# A nanobody against the helix and strand edge of GvpO

The starting design was a nanobody of 126 residues, modelled with all three binding loops resting against a helix and a neighbouring strand of its target, the gas vesicle synthesis protein GvpO from Eubacteriales.

Target sequence: MLIQKVITVVTEFFNEVLKKSGSVIAVAPQQDEGWKVQIEVAEDTEYMRKRARDDLMALYEVTVDRELQITSFERLSLRERDVR

Starting nanobody: QVQLVESGGGLVQPGGSLRLSCAASGFDFLPSRINWVRQPPGKGLEWVSGILVFNGLTTYADSVEGRFTIIRDNDKKMVYLQMTSLKTEDTAVYYCAKDKDFSNLKDKDPENLISEGQGTQVTVSS

Here is the predicted structure of the unmutated complex.
Amino acid sequence: MLIQKVITVVTEFFNEVLKKSGSVIAVAPQQDEGWKVQIEVAEDTEYMRKRARDDLMALYEVTVDRELQITSFERLSLRERDVR
Amino acid sequence: QVQLVESGGGLVQPGGSLRLSCAASGFDFLPSRINWVRQPPGKGLEWVSGILVFNGLTTYADSVEGRFTIIRDNDKKMVYLQMTSLKTEDTAVYYCAKDKDFSNLKDKDPENLISEGQGTQVTVSS
């Protein structure tokens, strides 16, 4: 379905272009037939991995147009992963 | 460190053509938006065009749409501005700039872009 295609486009962009593994947590249709997608990713850089740290989660918002093209993205927040 | 180096400016007559080049290094090129901004004599910075490197999606200021084409070469980490039908009001120093922390085609404010080069002068005059 179209929502699954939107989720796939966003997750593949993060995996292949940004090299970040993430989980889509929200998909909101827009009035222009585009989408706002929120994806949460581990900021698991080689720098953090070498220190045995996997502590940071980032929330991104991704704008997808009606042609399924990503037109923008931005990091909304950065938080420490809950270790309890 | 971020490097964006402009070249290709010159003196050209109205109606002429010119291609500007931007060589990029020191940052992740593929997830970036690369932009051209210009500064006409005695005026502030004006956004001209942008391209999302990963998918090639382009945007243009109204004043240049139909006359200017922004082009990427991902293998060489180059971005070009092909200018045609040049007018005297296109006279400016042209700068290549990237977004600070994210790609956003809607953000056209030059203050939210990073430019490290000297710019390249384009003069359109009879």
């Amino acid at each position: 379905m179209l929502i699954q295609k939107v989720i796939t486009v966003v997750t593949e962009f993060f995996n292949e272009v940004l090299k970040k593994s993430g989980s889509v947590i929200a998909v909101a249709p827009q009035q222009d037939e585009g989408w706002k997608v929120q994806i949460e990713v581990a900021e698991d850089t080689e720098y953090m991995r070498k220190r045995a740290r996997d502590d940071l989660m980032a929330l991104y918002e991704v704008t997808v147009d009606r042609e399924l093209q990503i037109t923008s993205f931005e990091r909304l927040s950065l938080r420490e992963r809950d270790v309890r | 460190q971020v490097q964006l180096v402009e070249s290709g400016g010159g003196l050209v007559q109205p109606g002429g053509s010119l291609r500007l080049s931007c060589a990029a290094s020191g940052f992740d090129f593929l997830p970036s938006r690369i932009n051209w901004v210009r500064q006409p004599p005695g005026k502030g910075l004006e956004w001209v065009s942008g391209i999302l490197v990963f998918n090639g999606l382009t945007t243009y200021a109204d004043s240049v749409e139909g006359r200017f084409t922004i082009i990427r070469d991902n293998d060489k980490k180059m971005v070009y501005l092909q200018m045609t039908s040049l007018k005297t009001e296109d006279t400016a120093v042209y700068y290549c700039a990237k977004d600070k922390d994210f790609s956003n085609l809607k953000d056209k404010d030059p203050e939210n872009l990073i430019s490290e080069g000297q710019g390249t002068q384009v003069t359109v005059s009879s």

Residues are numbered sequentially along each chain, without an antibody numbering scheme. In the binder's CDR1, L30 lay against V17 of the target helix, and P31 against V17 and L18. From CDR2, F54 reached target F13, V17 and I70, while N55 hydrogen-bonded to the backbone of I70, and L52 and L57 leaned on target T71. CDR3 followed the target strand, with binder F102 against E74, N104 against S72 and L105 against T71. Binder S103 touched target F73 and shared a backbone hydrogen bond with it.

All structures and outcomes here came from a computer model's assessment of the interface, and none was measured. Each design carried one substitution and was compared with the working design, meaning the best one up to that point.

## Around the helix and the start of the strand

P31->M was predicted to be damaging. The binder's proline had sat against target V17 and L18, and with methionine the model could no longer place the nanobody reliably. Methionine is hydrophobic enough for those neighbours, so the loss probably lay in proline's compact shape or its restraint of the loop.

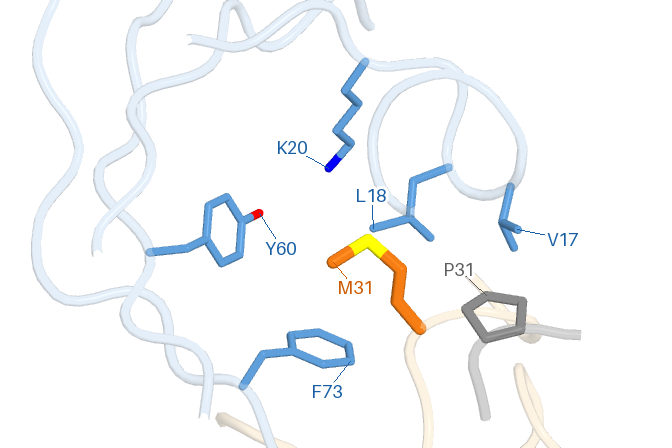
P31->M near target V17, L18 and F73, with the old side chain in gray, the new one in orange and target residues in blue. These views use one predicted model apiece and draw its polar contacts as dashes; a bond that most other predictions lack is treated as absent in the text.

L105->Y, in CDR3, was also damaging in the prediction. Leucine had rested on target T71, whereas the tyrosine design had no dependable binding pose. A long, flat ring may have fitted poorly where leucine met the strand.

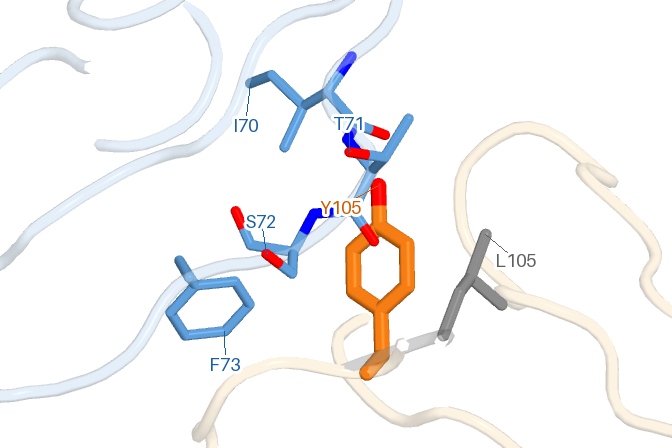
L105->Y laid onto the earlier design's pose, beside target I70, T71, S72 and F73.

The model likewise judged L52->V damaging. This CDR2 leucine also touched target T71, and shortening it left the complex uncertain. Valine keeps the hydrocarbon character but branches closer to the backbone, so it may have fallen short of the threonine.

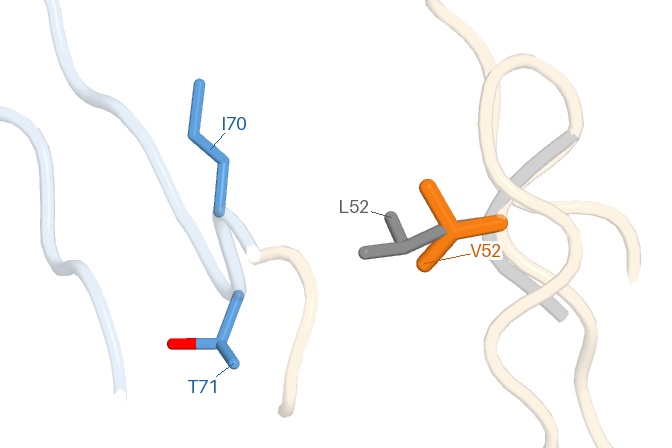
L52->V with target I70 and T71.

## The two ends of the strand

F102->I was predicted to be damaging. The binder's phenylalanine had lain against target E74, and no convincing arrangement emerged with isoleucine. Both side chains are hydrophobic, which suggested that the flat ring offered something a branched aliphatic group could not.

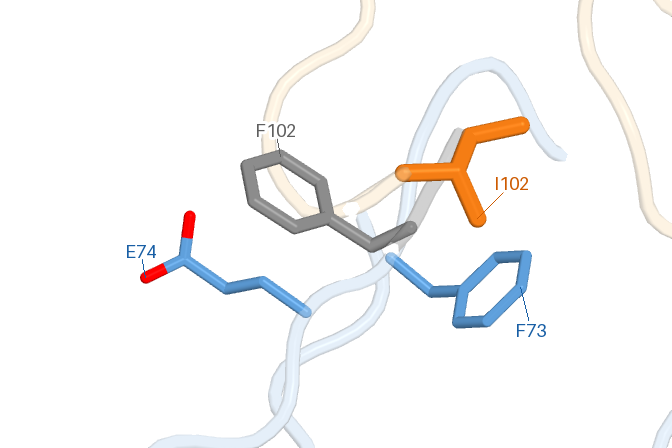
F102->I overlaid on the earlier design's pose, next to target F73 and E74.

For N55->D, the predicted effect was again damaging. Asparagine had hydrogen-bonded to the backbone of target I70, just before the strand, and the aspartate design could not be positioned with confidence. The two residues are nearly the same size, but aspartate lacks the amide's hydrogen-bond donor and brings a negative charge. Either difference could be costly beside a backbone carbonyl.

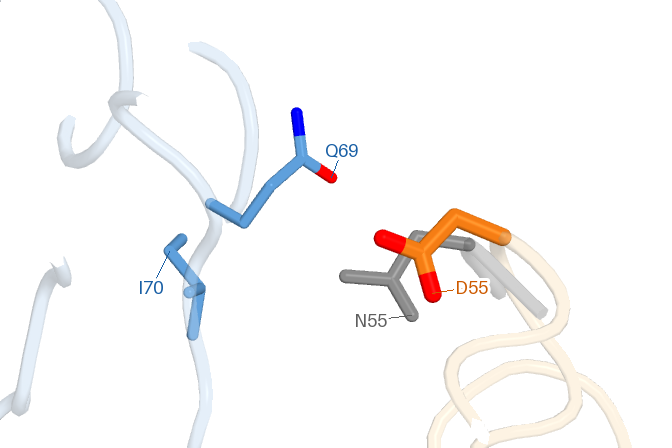
N55->D laid onto the earlier design's pose, with target Q69 and I70.

L52->Y came out as damaging in the model. Leucine's contact with target T71 gave way to an unresolved binding mode. Since both the smaller valine and the larger tyrosine had lost ground, this position seemed to call for something close to leucine's size and shape.

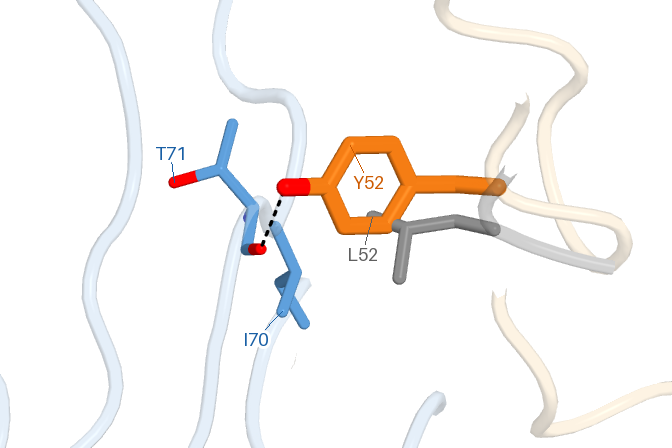
L52->Y beside target I70 and T71.

## CDR1 on the helix

P31->R was predicted to be damaging. Where proline had covered target V17 and L18, arginine yielded no trustworthy pose. A long, charged side chain is a plausible mismatch for this small hydrophobic patch, and the substitution also removed the ring that constrained the binder's backbone.

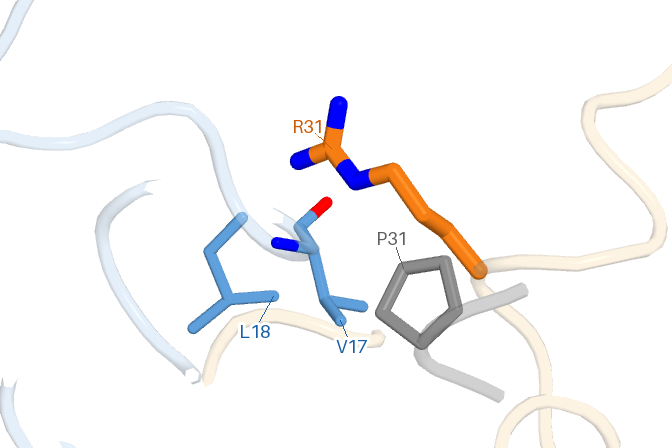
P31->R with target V17 and L18.

The prediction for P31->L was damaging too. Leucine would ordinarily be a good partner for the valine and leucine that proline had touched, yet the nanobody's placement became uncertain. Together with methionine and arginine, this pointed to proline's geometry as more important than hydrophobicity alone.

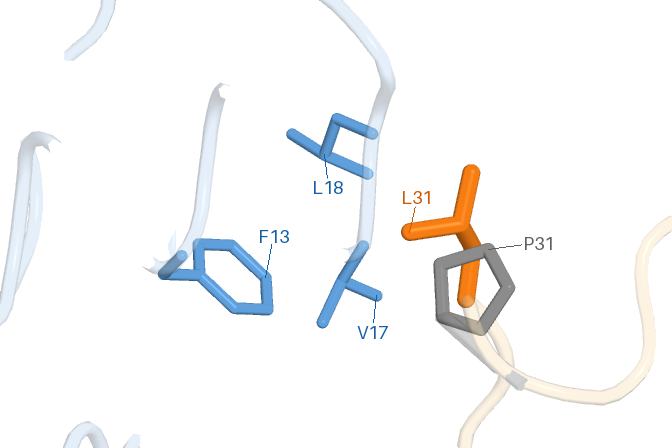
P31->L superposed on the earlier design's pose, near target F13, V17 and L18.

## Along the strand and the loop before it

F102->P was computed to be damaging. The aromatic contact with target E74 was gone, and no reliable complex took its place. Proline has little reach and restricts the backbone, so it may have both vacated the contact and bent CDR3 next to its pairing with the strand. The starting sequence remained the working design.

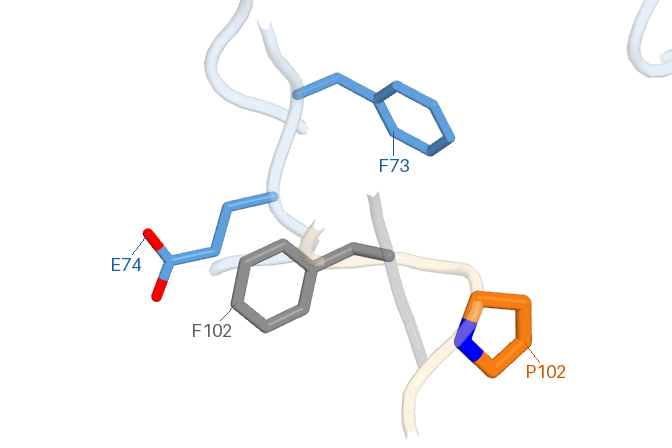
F102->P beside target F73 and E74.

F102->H was predicted to be advantageous and was carried into the working design. Histidine lay against target E74 just as phenylalanine had. It retained a flat aromatic ring, which isoleucine and proline lacked, and its greater polarity may have suited the acidic neighbour, although no hydrogen bond or salt bridge appeared. Elsewhere, binder L57 shifted from target T71 to Q69, so the benefit need not have been entirely local.

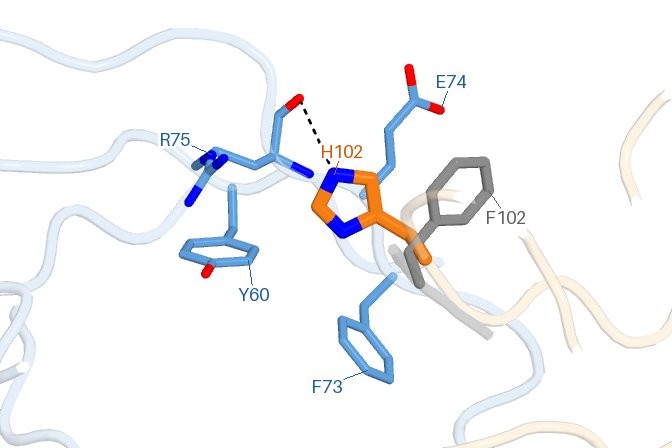
F102->H among target Y60, F73, E74 and R75.

On that background, L57->K was damaging in the prediction. Leucine had touched target Q69. Lysine kept that contact, reached T71 as well and formed a salt bridge with target D65, so the contacts did not explain the result. One possibility is that an exposed ion pair repaid too little of the cost of ordering and partly desolvating a lysine.

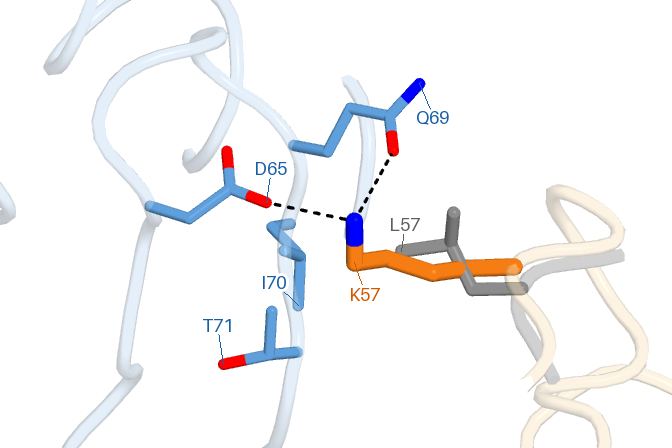
L57->K with target D65, Q69, I70 and T71.

N104->L was predicted to be severely damaging. The binder's asparagine had rested against target S72, and with leucine the model found no secure way to seat the nanobody. The two side chains are similar in bulk, so the polar amide was probably the better companion for a small, polar serine.

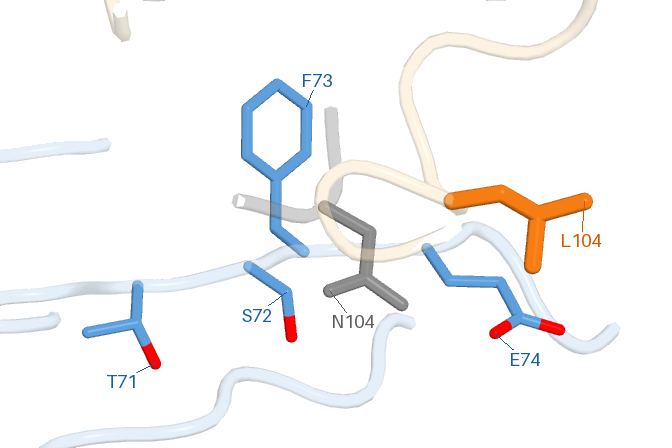
N104->L laid onto the earlier design's pose, along target T71, S72, F73 and E74.

S103->V was strongly advantageous in the prediction and joined H102 in the working design. Like serine, valine touched target F73 and made a backbone hydrogen bond to it, so the gain involved no new partner. Valine favors an extended backbone and offers more hydrocarbon to a phenyl ring. It may therefore have steadied the strand pairing while improving an existing contact.

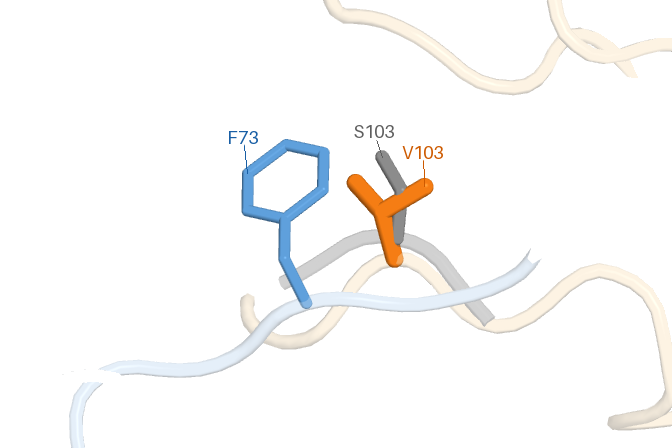
S103->V against target F73.

The model found N55->V severely damaging. Asparagine's hydrogen bond to the backbone of target I70 was replaced by no dependable pose at all. Valine, like aspartate earlier, has no side-chain donor, and the two results together suggested that the amide helped anchor CDR2.

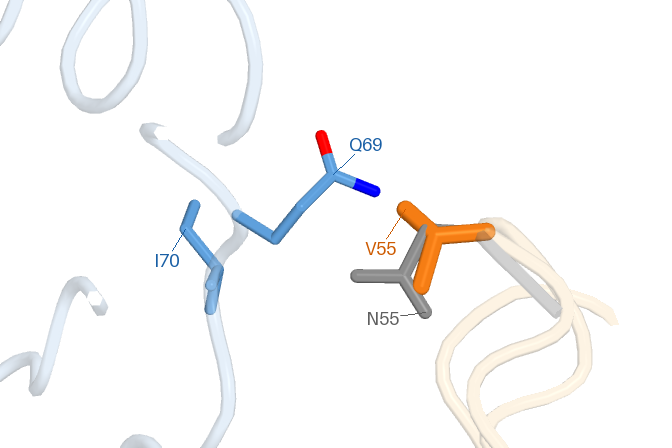
N55->V overlaid on the earlier design's pose, near target Q69 and I70.

L105->I was predicted to be damaging. In the working design, L105 by now made a backbone hydrogen bond with target T71 as well as resting against it, and isoleucine preserved both interactions. The contacts thus left the loss unexplained. Taken with the tyrosine result, it hinted that leucine's particular shape fitted best here.

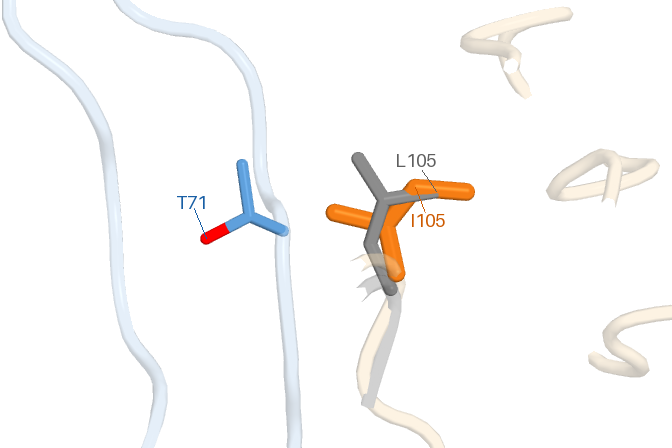
L105->I beside target T71.

For V103->E, the predicted effect was severely damaging. Valine had paired with the backbone of target F73 and lain against that residue, but the glutamate design could not be placed reliably. Glutamate could in principle make the same backbone bond, so the likelier trouble was a charged, flexible side chain where a compact nonpolar one had met the phenylalanine.

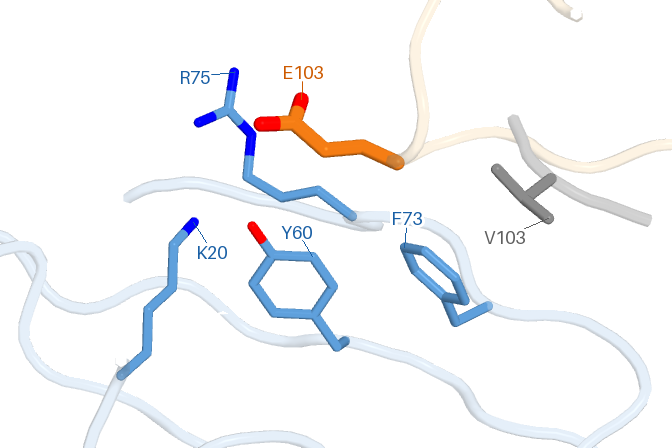
V103->E superposed on the earlier design's pose, with target K20, Y60, F73 and R75.

## The helix patch and the rim of the interface

P31->I was predicted to be severely damaging. Once more, removing the proline that touched target V17 and L18 left the binding mode uncertain. Isoleucine's branched hydrocarbon was no substitute, which again suggested a need for the small, rigid ring. This design was compared with a better working design than the earlier P31 variants were, so its larger loss did not establish isoleucine as the worst of them.

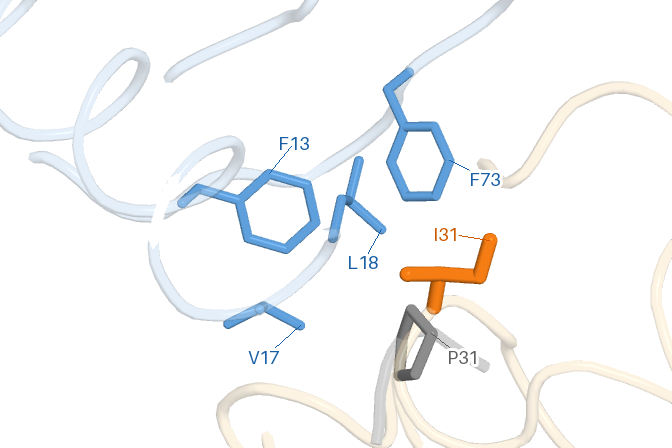
P31->I near target F13, V17, L18 and F73.

L57->H was also severely damaging in the model. Leucine had leaned on target Q69, while histidine gave no credible complex. Both replacements tried here were more polar than leucine, so an uncharged aliphatic side chain may have been preferred even beside a polar target residue.

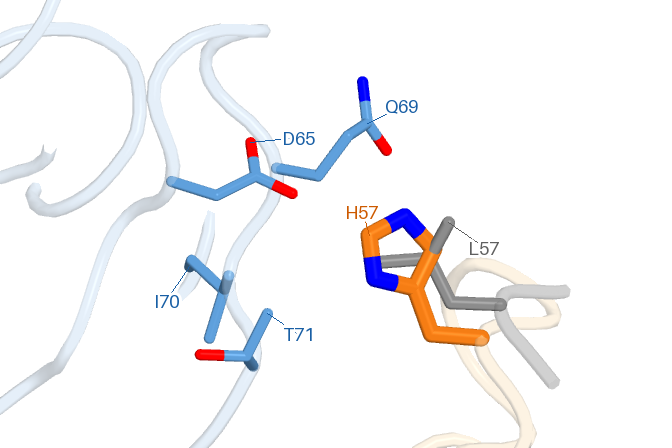
L57->H with target D65, Q69, I70 and T71.

K106->Y was predicted to be advantageous and was kept. The binder's lysine had made no persistent contact with the target, whereas tyrosine settled against T71. Its ring probably extended the surface that CDR3 buried along the strand, and it did so without displacing the neighbouring L105.

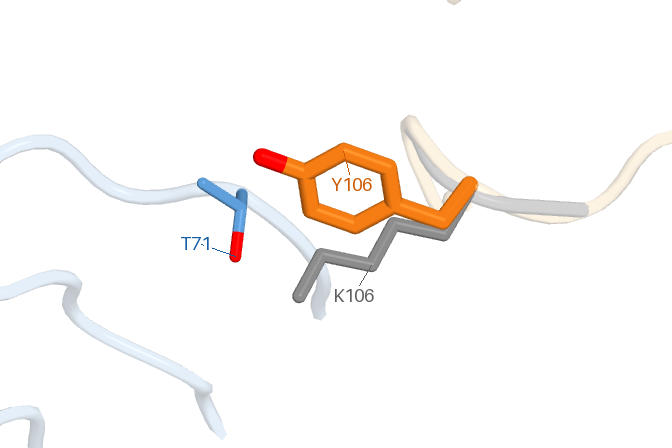
K106->Y beside target T71.

## The interface as a whole

The best design overall was F102->H + S103->V + K106->Y. The combination was predicted to be strongly advantageous relative to the start, and its interface was modelled with confidence.

Final nanobody: QVQLVESGGGLVQPGGSLRLSCAASGFDFLPSRINWVRQPPGKGLEWVSGILVFNGLTTYADSVEGRFTIIRDNDKKMVYLQMTSLKTEDTAVYYCAKDKDHVNLYDKDPENLISEGQGTQVTVSS

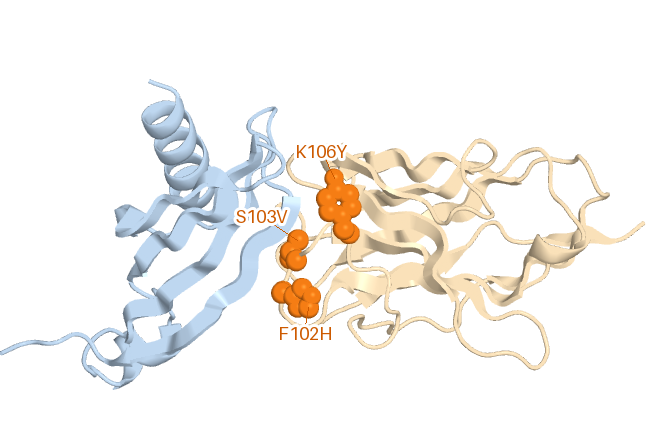
The whole final complex, with the target in pale blue, the binder in pale orange and the side chains that differ from the start as orange spheres.

The predictions favored a binder that paired its CDR3 backbone with the target strand, through binder position 103 to F73 and position 105 to T71. Along that stretch they preferred a polar aromatic histidine at 102 against target E74, a compact hydrophobic valine at 103 against F73, and asparagine at 104 against S72. Leucine at 105 and tyrosine at 106 covered target T71. Valine at 103 gave the largest single predicted gain.

In the other loops, the predictions favored keeping the binder's proline at 31 against target V17 and L18, leucine at 52 against T71, leucine at 57 against Q69, and the amide of N55 for the backbone of I70. Binder L30 and F54 completed the hydrophobic cover of the helix, though neither was varied.

The predictions disfavored replacing P31 even with another hydrophobic residue, removing the amides at binder positions 55 and 104, or giving up the aromatic ring at 102. They also went against reshaping the leucines at 52 and 105, putting lysine or histidine at 57, and introducing an acidic side chain at 55 or 103. What the modelled target rewarded was a better match of side chains along its strand, with the CDR1 and CDR2 residues left as they were.